The binder covers a patch of the target built mostly from loops. One stretch is strongly basic, with K36, R38 and R39 close to H35. Beside it lie N84, P85 and S86, a small surface with a proline at its center, and further along are W127, N129 and the helix residue R134. The target is a sulfotransferase family protein from Rhodobacterales, and its family transfers sulfate groups onto other molecules.

Target sequence: MSDLTVKLVNLGLPKTGTTTLAHALNEGGWRAADHKVRRVHCRTPGLGGTSIARQLYNGYFETGDPFAHLDGLYDALTEISMLNPSASLWPQCDYAMIKAMRLARPDMLFVATWRPSAEISDSMRRWGNLGQDRLPGGAIPGLPQGYGANDDQRIRWIEGHYAMLRDLFGEDPRFLELPVGAADARQRLSAHLRTDLPWWGRLNKNPETGTTGKKTKAGTARGAA

The binder is an 82-residue minibinder made of helices.

Starting binder sequence: MANERFLIPQNREAIDRLLEELAATPDEDLDGIEDAAEHFINAADGELSVAFFNYYMPHVAEGEDKREIILRFLRENGLAAQ

This is the structural model for those sequences.
């Protein structure tokens, strides 16, 4: 079993380049989780196949350490929220969870993948009715039920999230807001991690236009899970 | 019998993508089959997504084969290709 410990957490919202981040980290030799504990990494019943968001809350409420169930499995968490018809879990929007992560792991690095808020809102609107149906039905810190169905509401919530992160971390060098579309995004992330990442790019140029070619694994929209 | 409330272009595209993804996923790749179901929930409209989720999760809890559950849901709602 590896001695992996979680060393990097993405506090960005869905539709902000989380798939690109996960791919870049894995190409760089990290074991980065997406939104689930994968069975290839963990066959333990009740853990393999479960959501990262759920396991963060389980660790927190059971022990005070959100990462208690994830040690040995991953060294990075790139997509930590979960929204489906029966569950709405958003650790990156939950002030208490962010504080618990920082207290449990003082050397933890954080990144917040970011795009202009209008672009994030438009992606949420187009992705499987995320913005129209699922966000208003969710239980999301900072976005009460009944809100999030239009651009103005989503943008205000999105900007509030990143403003909260900026206020919480201030000038802390362990936090990086990462504009995923920036020409130097790879260099900024590499400097933050103190390792040279071999790849950074876009996996999905038009996620809402359907199939534009034969995409077998890139560009799936797992950010809304 | 096709469930007419689900017969919209968005859902047709979501169903086509689901069937392609399942066909490309080996039976032993449980994570891959679960990904296909999640992608479908995200791609379908709100009404079909909820109907599918409410059908799928209890049968998963009973230990049924996930591919079989997905395909049966499509057949029972008349959403499978001819």

In the starting complex, helix 2 of the binder faces the basic stretch with D31, E34, D35 and E38, while L30 rests against the target's R39. N42, on the same helix, reaches W127 and R134. On helix 3, V50 and F53 cover the P85 area. On helix 4, K66 sits near R39.

Both the structures and the binding outcomes here are computed from modeled complexes, not measured, so whether any design really binds is unknown. Each design is compared with the baseline, the best design so far, and replaces it only if it is predicted to bind better.

## E34D with F53H

This design carries two substitutions, E34D on helix 2 and F53H on helix 3. The model predicts that it grips the target far less tightly, and the baseline stays. In the baseline, E34 forms salt bridges with the target's K36 and R39, and F53 packs against N84, P85 and S86. With both changes, neither residue has a reliably modeled position. Aspartate keeps the negative charge on a shorter side chain, and histidine is more polar than phenylalanine, but the pair cannot show which change matters.

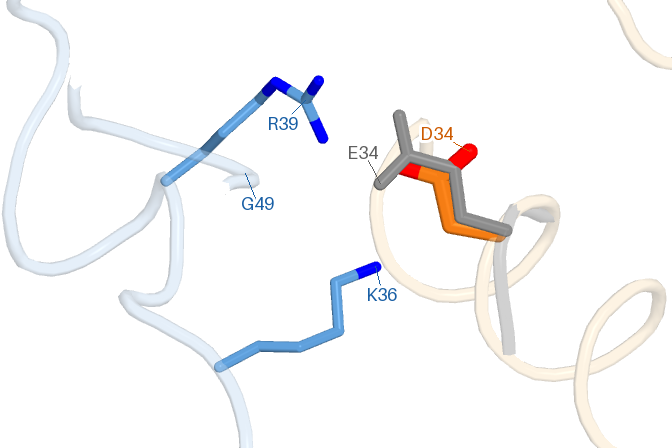
Close-up of E34D laid onto the earlier design's pose, with the old side chain gray, the new one orange and target residues K36, R39 and G49 blue. The close-ups each come from a single predicted structure, whose polar contacts are dashed; the text goes by what most predictions agree on, which may be fewer bonds.

## L30I with F53E

Here L30I on helix 2 joins F53E on helix 3. The pair is likely a large setback, by prediction, and is not carried forward. L30 packs on the target's R39, and F53 covers N84, P85 and S86; the model places neither replacement with confidence. L30I is a mild change between two greasy side chains. F53E is more drastic, and a charged group is probably a poor substitute for an aromatic ring against P85, though the two effects are not separated.

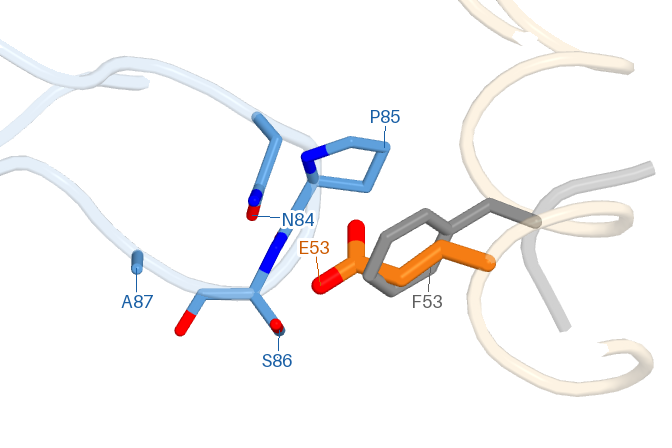
Close-up of F53E laid onto the earlier design's pose, near target residues N84, P85, S86 and A87.

## A43S with F53H

F53H returns, this time beside A43S on helix 2. With these substitutions the interaction is predicted to be reinforced, and both enter the baseline. H53 still packs on the target's N84, P85 and S86, as F53 does, and adds a hydrogen bond to S86. Residue 43 only grazes G128 before and after. A plausible reason for the gain is that histidine is flat enough to cover the proline yet polar enough to bond with the serine, but A43S may contribute too.

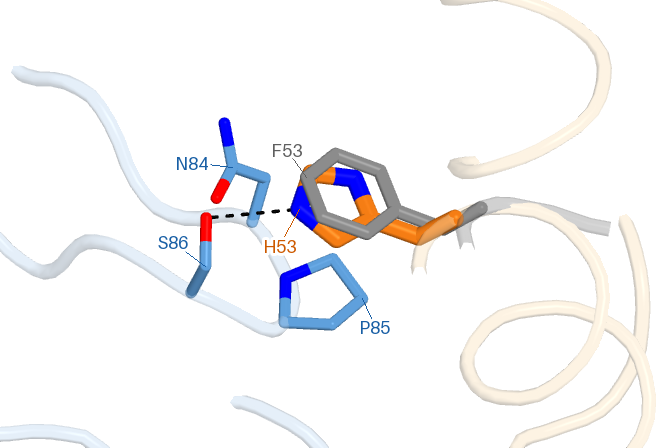
Close-up of F53H beside target residues N84, P85 and S86.

## E34Y, D35E and G46N

Three substitutions come together: E34Y and D35E on helix 2, and G46N at the start of helix 3. As a result, predicted affinity decreases sharply, and the baseline stays. E34 holds the target's K36 and R39 through salt bridges, D35 does the same with K36 and R38, and the backbone of G46 hydrogen-bonds to D133. None of the three new residues settles into a dependable place. E34Y removes a negative charge facing basic residues, which probably hurts, while D35E keeps its charge; the separate shares remain unknown.

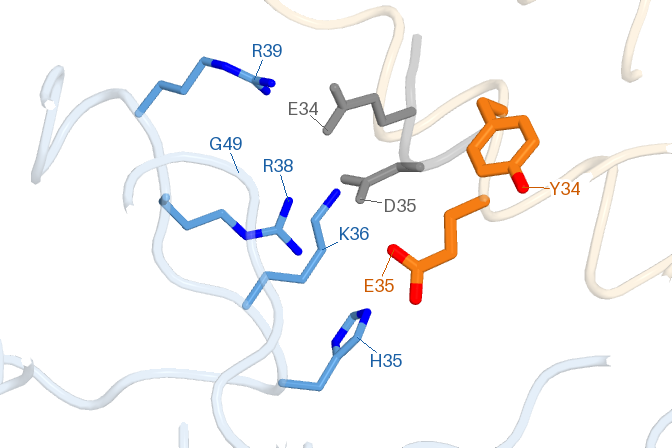
Close-up of E34Y and D35E laid onto the earlier design's pose, near target residues H35, K36, R38, R39 and G49.

## S49L

S49L, on helix 3, is tested alone. The interface is plausibly far less stable after it, according to the model, and the baseline keeps its serine. S49 is a small residue that hydrogen-bonds to the target's N129. Leucine is bulkier and its side chain cannot form hydrogen bonds, which likely explains the loss. The modeled interface is no longer trustworthy enough to show where L49 goes, but with a single change, the predicted drop belongs to this substitution.

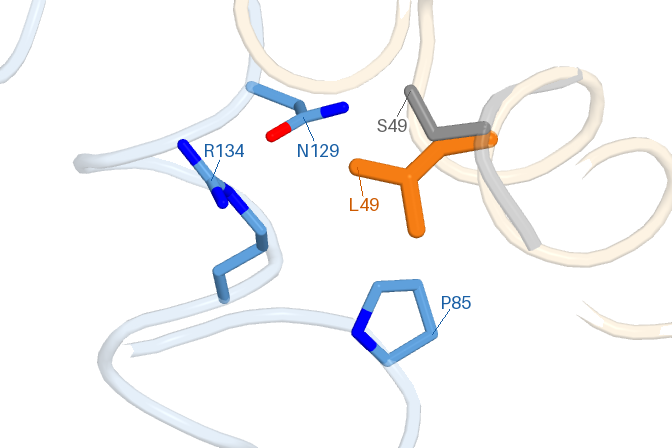
Close-up of S49L laid onto the earlier design's pose, near target residues P85, N129 and R134.

## L30Q

L30Q is another single substitution on helix 2. Evaluated for its effect on binding, it gets a neutral call: predicted affinity is about the same, so the baseline retains L30. Leucine packs on the target's R39, and so does glutamine. Glutamine is polar but uncharged, so it brings no charge to pair with the arginine, which may be why little changes.

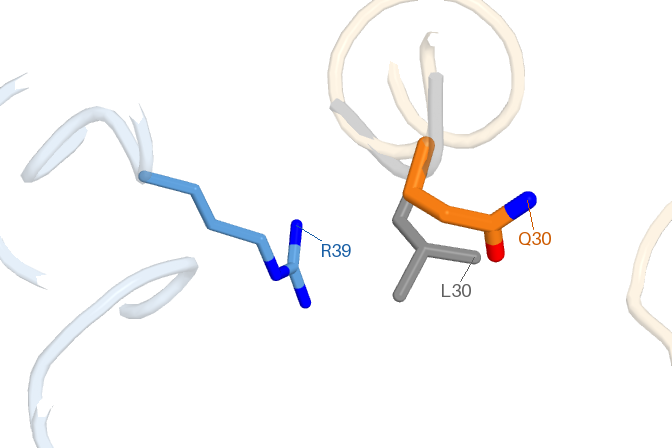
Close-up of L30Q against target residue R39.

## L30E with E34D

L30E and E34D sit one helical turn apart on helix 2. This form of the binder is predicted to grip the target more tightly, and both substitutions join the baseline. L30 only packs on the target's R39, whereas E30 packs there and also forms a salt bridge with it. D34 keeps the salt bridge to R39 but loses the one E34 makes with K36. The pose shifts, and H53 no longer packs on N84. The new negative charge beside an arginine is a likely source of the gain, though the pair is not separated. E34D also appears in the first design, which fares badly, so its effect may depend on its company.

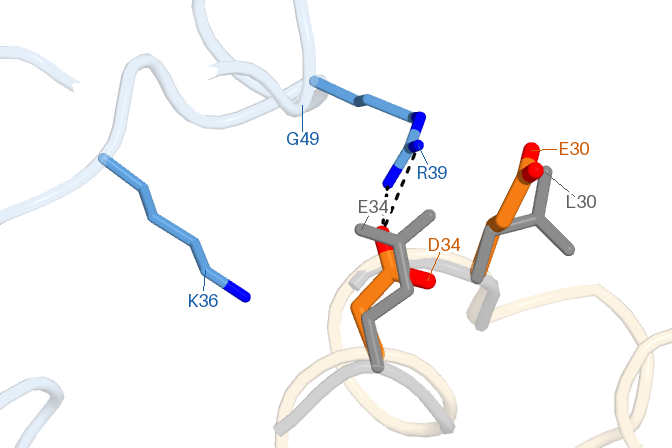
Close-up of L30E and E34D near target residues K36, R39 and G49.

## N42Y with S49F

This design puts aromatic residues at two positions, N42Y on helix 2 and S49F on helix 3. It is likely a setback, the model predicts, and the baseline stays. N42 hydrogen-bonds to the target's R134 and pairs backbone to backbone with N129. Y42 packs on W127 and R134, but those hydrogen bonds disappear. F49 packs on P85, N129 and R134, where S49 has only slight contact. The pose shifts: D31 gains a hydrogen bond to the backbone of V40, while I41 and V50 both lose their packing on P85. Added aromatic contact apparently does not repay what the bulk displaces.

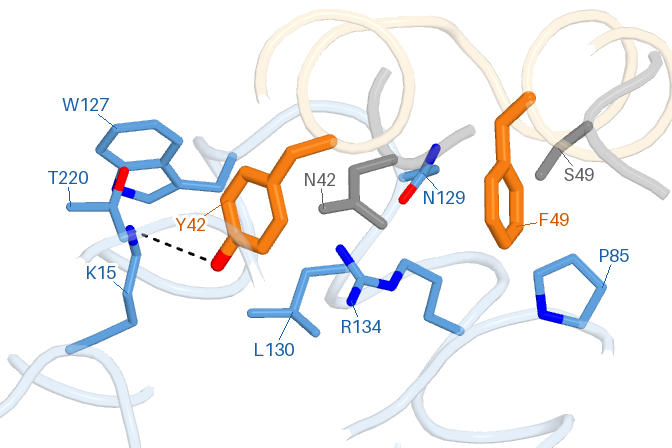
Close-up of N42Y and S49F near target residues K15, P85, W127, N129, L130, R134 and T220.

## D29H, E38H and H53L

D29H lies in the loop before helix 2, E38H on that helix and H53L on helix 3. Together they are predicted to undermine the interaction badly, and none is kept. D29 has no steady contact with the target. E38 hydrogen-bonds to H35, packs on it and forms a salt bridge with K36, and H53 packs on P85 and S86 while hydrogen-bonding to S86. The model gives no dependable position for the replacements. E38H gives up a negative charge near a lysine and H53L gives up a polar group near a serine; either could contribute.

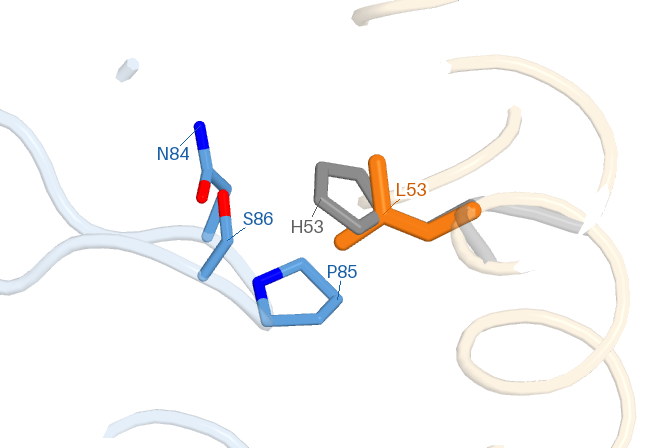
Close-up of H53L laid onto the earlier design's pose, near target residues N84, P85 and S86.

## R17Q with E30K

R17Q is on helix 1, and E30K reverses the charge at position 30 on helix 2. Predicted affinity falls steeply, and the baseline keeps R17 and E30. Residue 17 has no steady target contact in either form. E30 packs on R39 and forms a salt bridge with it; K30 hardly meets it, probably because two positive charges repel. The pose shifts as well, costing I41 its backbone hydrogen bond to N129 and N42 its packing on R134.

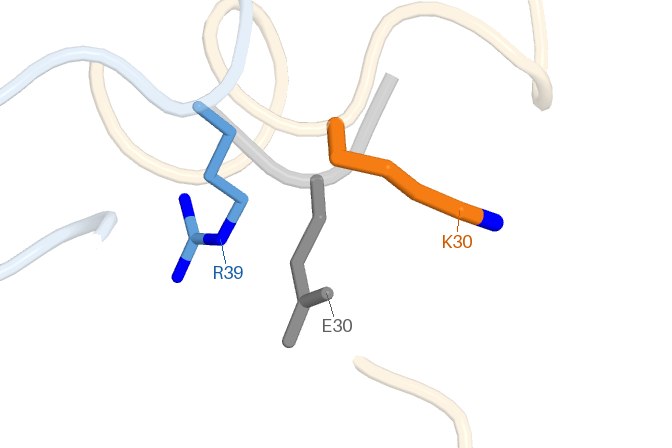
Close-up of E30K beside target residue R39.

## I41T

I41T is a single substitution on helix 2. The interface is plausibly more stable after it, in the model's estimate, and T41 enters the baseline. Isoleucine and threonine make the same listed contacts: both pack on the target's P85, and both hydrogen-bond to N129 through the backbone. Elsewhere, H53 regains its packing on N84. These contacts do not clearly explain the gain, although the change itself is isolated.

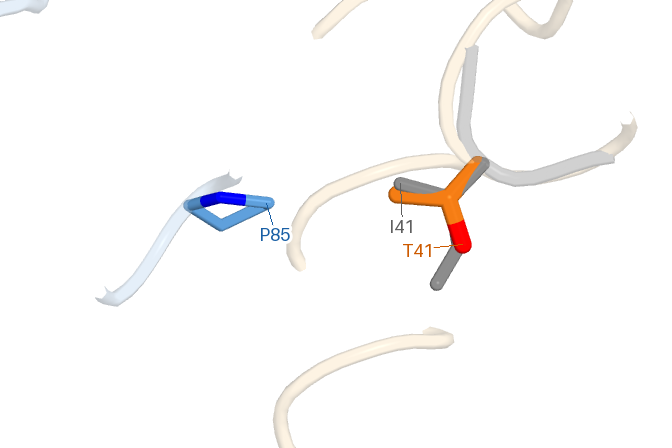
Close-up of I41T beside target residue P85.

## D31Y, E38T and G46R

D31Y and E38T change helix 2, and G46R changes the start of helix 3. The predicted call is strongly unfavorable, so the baseline stays. D31 packs on R38 and R39, forms a salt bridge with R39 and hydrogen-bonds to its backbone. E38 engages H35 and K36, while G46 has only slight contact with D133. No replacement has a trustworthy position. Two negative charges vanish from the side facing the basic stretch, a likely part of the problem, but G46R cannot be ruled out.

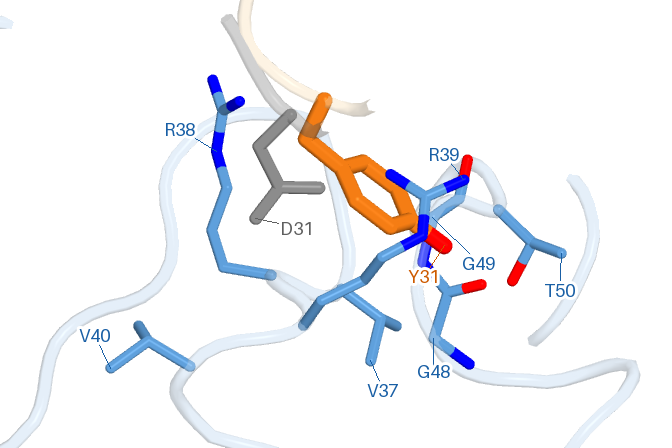
Close-up of D31Y laid onto the earlier design's pose, near target residues V37, R38, R39, V40, G48, G49 and T50.

## D35V with K66Q

D35V is on helix 2 and K66Q on helix 4. This form is predicted to grip the target much less tightly, and neither substitution is kept. D35 forms salt bridges with K36 and R38, which valine, being uncharged, cannot replace. K66 sits near R39, a pairing of like charges that glutamine would remove. The model cannot place either new residue firmly, and the loss of D35 is the more plausible cause.

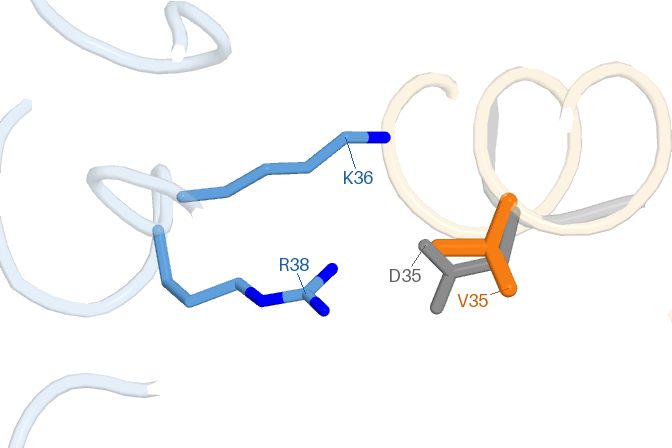
Close-up of D35V laid onto the earlier design's pose, near target residues K36 and R38.

## D31T with H53Y

D31T on helix 2 is paired with H53Y on helix 3. The combination is likely a severe setback, by prediction, and the baseline stays. D31 holds R39 by salt bridge and hydrogen bond and also packs on R38; H53 packs on N84, P85 and S86 and hydrogen-bonds to S86. Neither new residue is modeled with confidence. Threonine has no charge to offer R39, a probable handicap, while the effect of tyrosine at position 53 stays unresolved.

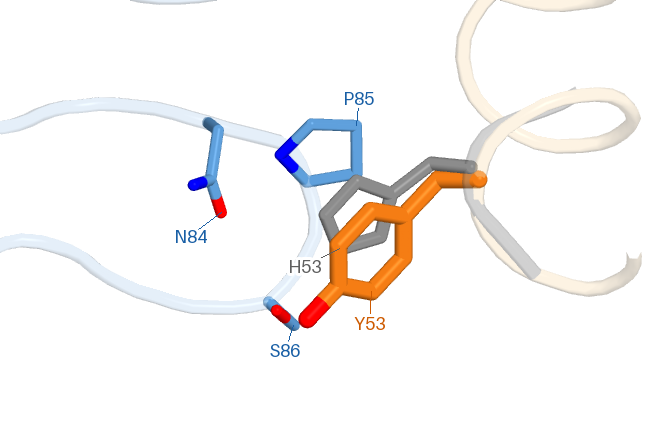
Close-up of H53Y laid onto the earlier design's pose, near target residues N84, P85 and S86.

## Q10R, T25I and K66M

Q10R is on helix 1, T25I in a loop and K66M on helix 4. Due to these substitutions, the interaction is predicted to be reinforced, and all three join the baseline. R10 makes slight contact with G128, N129 and Q132, where Q10 has none that is steady. Residue 25 has no steady contact in either form. M66 packs on R39, replacing a lysine of like charge, which probably helps. D31 gains a hydrogen bond to the backbone of V40 and D34 a salt bridge with K36, while E30 loses its salt bridge with R39. The three contributions are not separated.

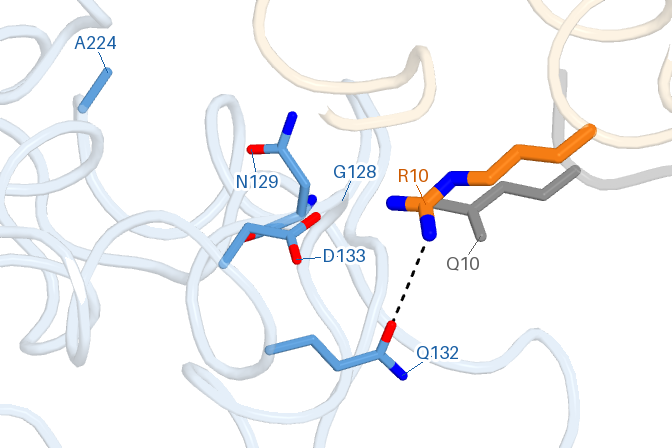
Close-up of Q10R near target residues G128, N129, Q132, D133 and A224.

## What this target wants from a binder

This last design is the overall best, predicted to bind far better than the starting binder. It carries Q10R, T25I, L30E, E34D, I41T, A43S, F53H and K66M.

Final binder sequence: MANERFLIPRNREAIDRLLEELAAIPDEDEDGIDDAAEHFTNSADGELSVAFHNYYMPHVAEGEDMREIILRFLRENGLAAQ

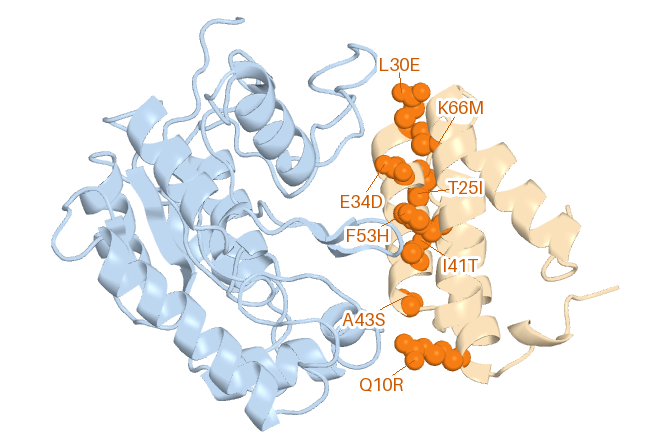
The whole final complex, with the target pale blue, the binder pale orange and the side chains that differ from the start shown as orange spheres.

The predictions favor a row of acids on helix 2, at positions 30, 31, 34, 35 and 38, facing the target's H35, K36, R38, R39 and R43. At 30, leucine and glutamine are about equal, glutamate appears in a better design and lysine in a much worse one. Every design that removes the acid at 31, 34, 35 or 38 is predicted to be far worse, though always alongside other changes. Length matters less clearly: aspartate at 34 appears in both a poor design and a better one.

Near N129, small residues look best. Serine at 49 is the firmest lesson, since leucine alone is predicted to be very costly. Asparagine at 42 suits N129 and R134, and threonine at 41 is favored for reasons the contacts leave open. Glycine at 46 is best left alone, with some doubt, because its replacements appear only in mixed designs.

Against N84, P85 and S86, position 53 seems to want a flat side chain that can also hydrogen-bond, and histidine fits. Glutamate, leucine and tyrosine there all appear in much weaker designs, none tested alone. At 66, an uncharged side chain that packs on R39, such as methionine, is a reasonable choice.

What to avoid, then, is positive charge facing the basic stretch, loss of its acidic partners, and bulk near N129.